Biochemist: The target is a DUF192 domain-containing protein from Candidatus Altarchaeales, possibly just one domain of it: MMKIVNKTRRFTIAEDAEFAKTFFQRFRGLMLSKPRNLVIVATKETIKHTTIHTCFMRFPLNVLWLNSDLEVVCGAKKTGNWRIFKPDKPAKYVVEIGVGNIKNTKVGDRIEFVE

The starting design is a 94-residue minibinder: DRAEVEALLEAELRRSARAIRARVLRILAARGATDVRLAISEPIVDLDPDNGAIGILLFRYRDADGRRRRFAAVFPLQLTDDGVRLRRLYMGAD

Modelled complex:
């Protein structure tokens, strides 16, 4: 478990989050789940493989896409379900927040994962 | 070879997507759906570390009552010693 922190604006986005470590964890994601927080890590910066969906979700998400330097490149607040979202720039991390608040996080903000 | 694995998974993903699309169209027809459109057909491939791919098909349609609805099929493919396997299929309407 880890915290997700907006370093630039000095607040905690989420208190408890997990990395999706296995293929099945990345596949299942948060489908049919209770609200929680997940970080998906791509093998390289990419648009195609950091695309996500909200099909079968049971709660709205806040999403941040981060580059390799942990800088926000794209975000989506309170996504609707049964949708597909992709970043408009390559990303390495997808931060999915069901329990927490991205507040005024903006493109260019630096994020930290605190274990 | 990573490029060969990616190409194999993409080919199997497209093949599976065609079969699943046909199955969804039959389900929707049986439910009285009209105006069925596939909103997104591009596969999403996740190749690391487990050599897998994730297919997503998202349909828009009008149900029997005329309401606009969405139907999704989400399915993993994973490369195993015996070839590419579809392990699970999640299907349903919003």

Where does it sit?

Structural biologist: Its strands cover a largely aromatic target surface, including F23, F24 and F27 on a helix and M31, H53, C55, F56, W82 and I84 in loops. The target's R26, K44, K48 and K86 add positive charge. All the structures and binding effects here come from computation, not measurement.

Biochemist: Each step is compared with the parent sequence, the best design so far. Would the binder substitution G52L tighten or loosen the grip on the target?

Structural biologist: Loosen it, the prediction says. G52, on strand 2, only grazes the target's F23. Leucine rests against that ring, but the binder's I54 loses F23 and its V74 loses the target's F27. New salt bridges elsewhere apparently don't compensate.

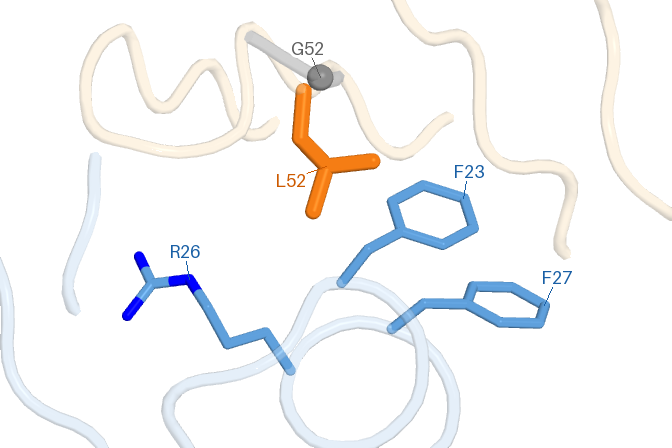
G52L beside the target's F23, R26 and F27, with the old side chain gray, the new one orange and target residues blue. The close-ups each come from a single predicted structure, whose polar contacts are dashed; the text counts only contacts that most of the models share.

Biochemist: Would R70K be a gain or a loss for binding?

Structural biologist: Neither one, as modelled, so R70 stays. Both side chains reach from strand 3 to lie against the target's W82 and hydrogen-bond to its backbone. Either long, positive residue seems to serve.

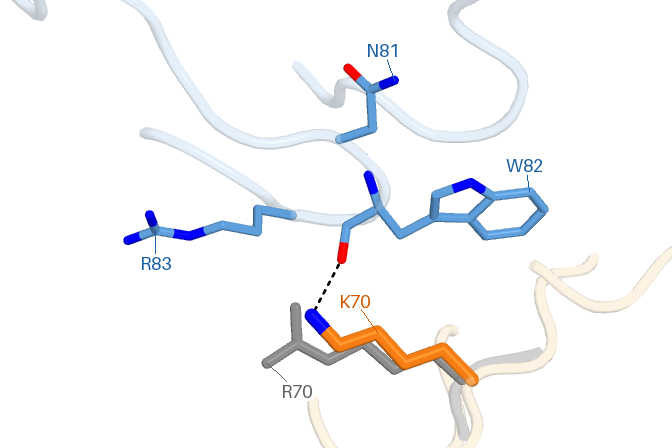
R70K beside the target's N81, W82 and R83.

Biochemist: What does A72S do to binding?

Structural biologist: It weakens predicted binding sharply. A72, on strand 3, nestles among the target's C55, F56 and W82. Serine loses F56, and the binder's R70 loses its hydrogen bond to W82. A hydroxyl probably fits poorly in such a nonpolar spot.

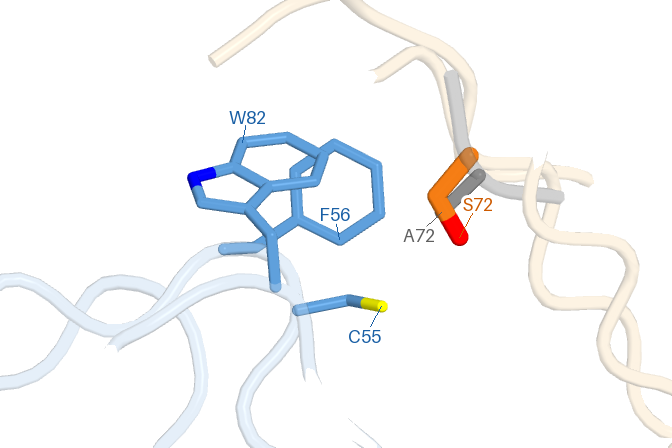
A72S with the target's C55, F56 and W82.

Biochemist: Would A72E tighten or loosen the grip?

Structural biologist: Loosen it greatly, by prediction. No reliable binding arrangement emerges, so glutamate's contacts are unknown. Plausibly, the hydrophobic niche around alanine cannot take a larger, charged group.

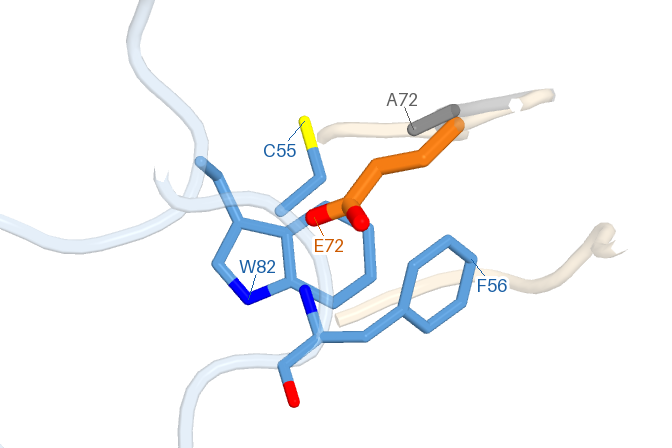
A72E laid onto the parent's pose, with the target's C55, F56 and W82.

Biochemist: Would E6K be a gain or a loss?

Structural biologist: A predicted loss. Neither residue at this helix 1 position holds a steady contact with the target, so contacts don't explain it. Added positive charge may be unwelcome near the target's lysines.

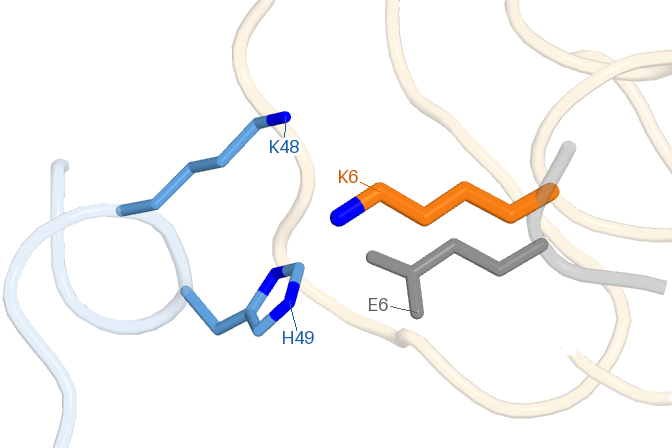
E6K with the target's K48 and H49.

Biochemist: What does G52T do to binding?

Structural biologist: It weakens computed binding. Threonine meets the target's F23 more fully than glycine does, but the binder's I54 again loses that ring. A new salt bridge from the binder's E6 to the target's K48 doesn't rescue it.

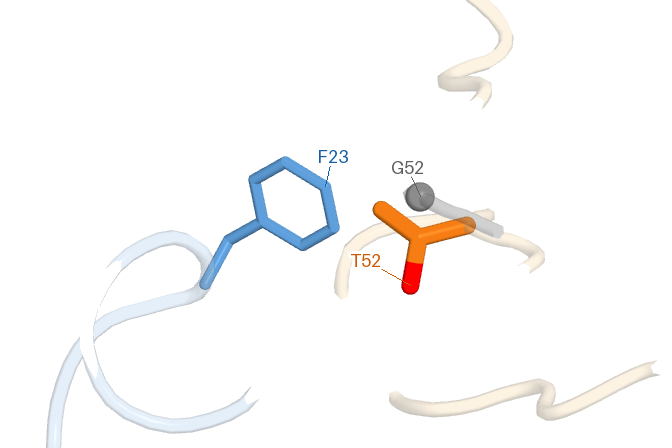
G52T beside the target's F23.

Biochemist: Would R87S tighten or loosen the grip?

Structural biologist: Neither, likely; the prediction hardly moves, and the parent sequence stays. Serine gives up arginine's contact from strand 4 to the target's F24, while the binder's L58 picks up the target's I84. The arginine contact looks dispensable.

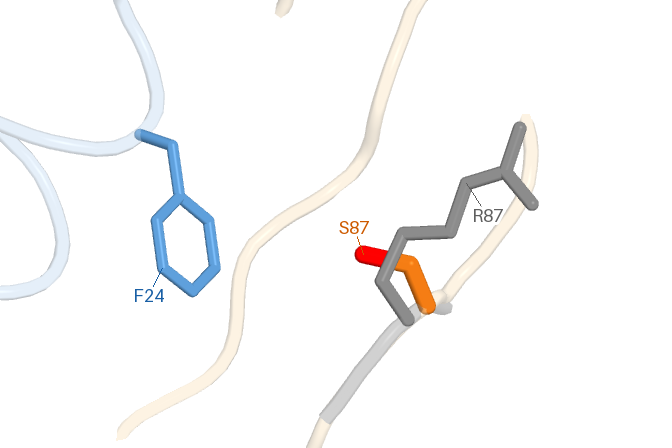
R87S with the target's F24.

Biochemist: Would P76A be a gain or a loss for binding?

Structural biologist: A predicted gain, so it enters the parent sequence. Alanine keeps proline's contacts with the target's F23 and F27, and the binder's L58 gains the target's I84. That contact also appears with R87S, without benefit, so it may not be the reason. Perhaps strand 3 settles better without proline's backbone constraint.

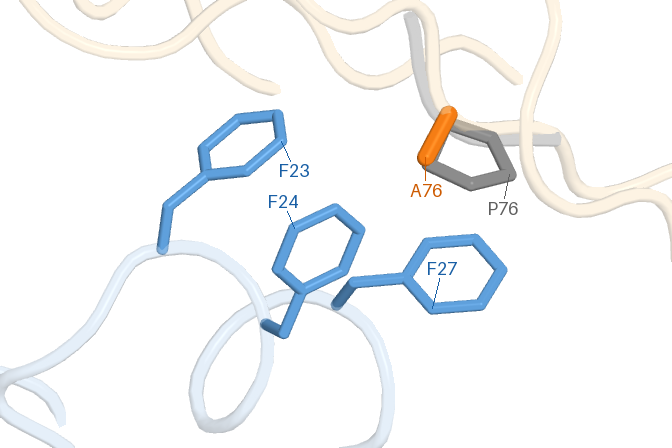
P76A beside the target's F23, F24 and F27.

Biochemist: With A76 in place, what does G52L do?

Structural biologist: It still weakens modelled binding. Leucine turns a glancing touch on the target's F23 into a full contact, this time with no others lost. Displaced neighbours therefore can't be the whole explanation.

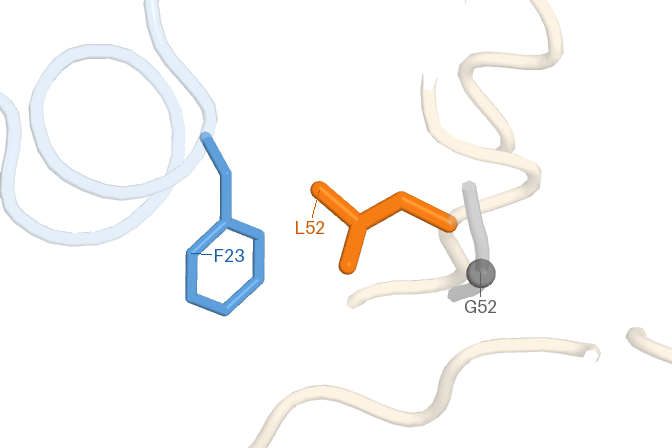
G52L beside the target's F23.

Biochemist: Would G52Y tighten or loosen the grip?

Structural biologist: It is expected to loosen it. Tyrosine reaches the target's F23 and F24, where glycine just brushes F23. Since leucine, threonine and tyrosine all fare worse, I suspect this position needs glycine's small size or backbone freedom.

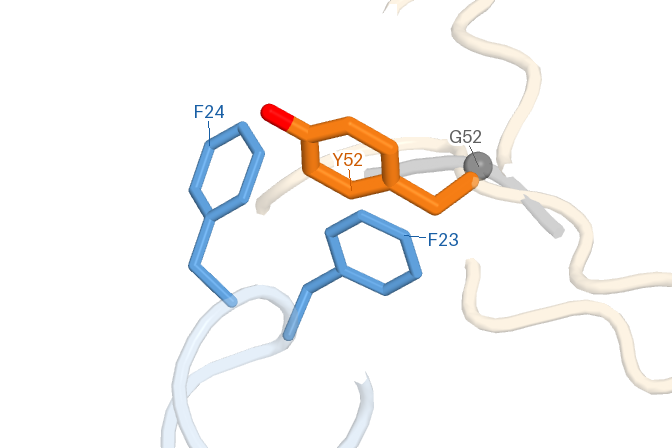
G52Y beside the target's F23 and F24.

Biochemist: Would G92A be a gain or a loss?

Structural biologist: A loss, as computed. G92, on strand 4, skims the target's F56 and W82. The added methyl presses on F56, while the binder's A76 loses the target's F23. Even slight bulk here may shift how the sheet sits.

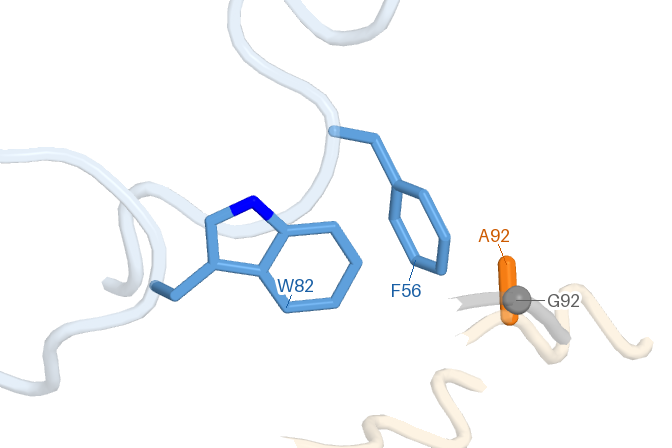
G92A beside the target's F56 and W82.

Biochemist: What does I40E do to binding?

Structural biologist: It strengthens predicted binding and joins P76A in the parent sequence. This loop residue trades a nonpolar contact with the target's I84 for a salt bridge to its K86. The binder's E6 also pairs with the target's K44, and the binder's I44 and V45 meet the target's I84 and K48, respectively. An acid probably suits this positively charged edge.

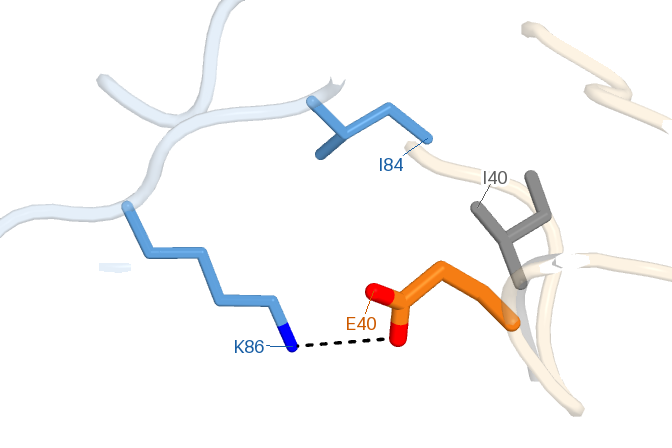
I40E beside the target's I84 and K86.

Biochemist: Would L77A tighten or loosen the grip?

Structural biologist: Loosen it, in the prediction. Both residues make only faint contact from strand 3 with the target's F23. Elsewhere, salt bridges form to the target's K48 and K86, while the binder's I44, V45 and N51 lose contacts. That mixture gives no clear cause, though leucine may support the binder's own fold.

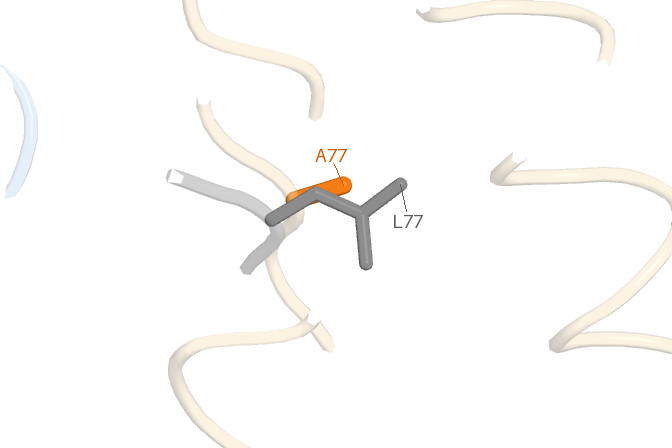
L77A, with no target residue close enough to be drawn.

Biochemist: Would I56F be a gain or a loss for binding?

Structural biologist: A modelled loss. Isoleucine, on strand 2, leans on the target's H53, and phenylalanine adds C55 and I84. Other contacts come and go, with the binder's I44 losing I84 and its D48 losing the target's F23. The ring may crowd the interface despite reaching more of it.

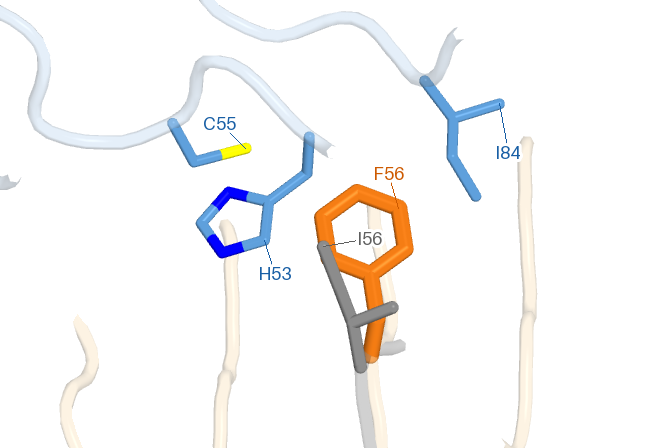
I56F beside the target's H53, C55 and I84.

Biochemist: What does G92P do to binding?

Structural biologist: It is predicted to weaken binding severely. Proline bears on the target's F56 and W82, which glycine only skims, but the binder's D94 loses W82 and its V45 loses the target's K48. As with alanine, bulk seems unwelcome, and proline may also distort the strand.

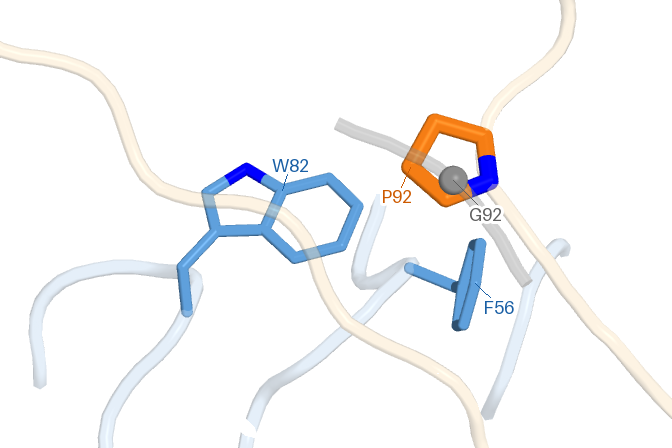
G92P beside the target's F56 and W82.

Biochemist: Would I54S tighten or loosen the grip?

Structural biologist: Tighten it, by prediction, so it is kept. Serine, on strand 2, retains isoleucine's contacts with the target's F23 and F27. The binder's E40, D46 and L47 gain the target's I84, F23 and H49, respectively, while the binder's I44 and V45 lose contacts. A smaller residue may let the sheet sit more comfortably against the target's helix.

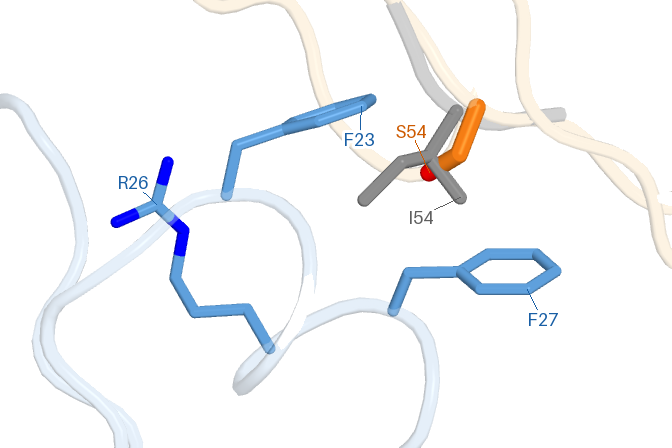
I54S beside the target's F23, R26 and F27.

Biochemist: Which design comes out best overall?

Structural biologist: The one carrying P76A, I40E and I54S. It is predicted to bind far better than the start, with a confidently modelled interface: DRAEVEALLEAELRRSARAIRARVLRILAARGATDVRLAESEPIVDLDPDNGASGILLFRYRDADGRRRRFAAVFALQLTDDGVRLRRLYMGAD

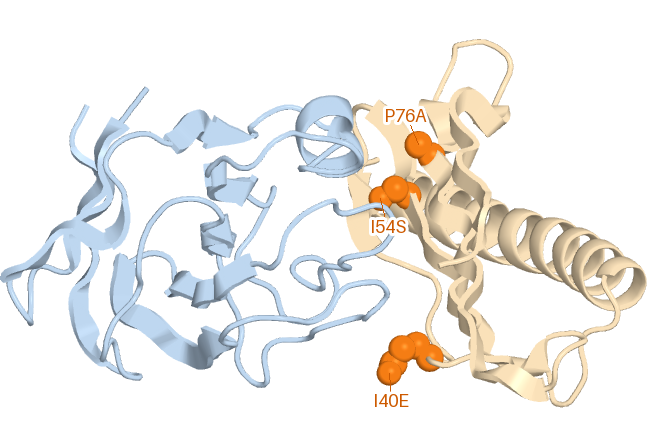
The whole final complex, with the target pale blue, the binder pale orange and the side chains that differ from the start as orange spheres.

Biochemist: What does this target want from a binder?

Structural biologist: The predictions favor a close-fitting, mostly nonpolar sheet. The binder's V74 and Y90 cover the target's F27, M31 and F56, while the binder's I56 and L58 together cover the target's H53, C55 and I84. Small residues seem to suit the aromatic rings: binder S54 and A76 against target F23 and F27, and binder A72 among target C55, F56 and W82. Binder positions 52 and 92 do best as glycine among the residues tried, and position 70 takes arginine or lysine.

Around that core, the predictions favor acids facing the target's positive charges. The binder's E6, E10 and E40 pair with the target's K44, K48 and K86, and the binder's D46 and D48 with the target's R26, though of these acids only positions 6 and 40 are probed by a substitution.

In the binder, the predictions argue most strongly against a polar or charged residue at 72 and proline at 92. They also discourage added bulk at 52, 56 or 92, lysine at 6, and trimming L77 to alanine. On this surface, a side chain that touches more of the target often makes predicted binding worse.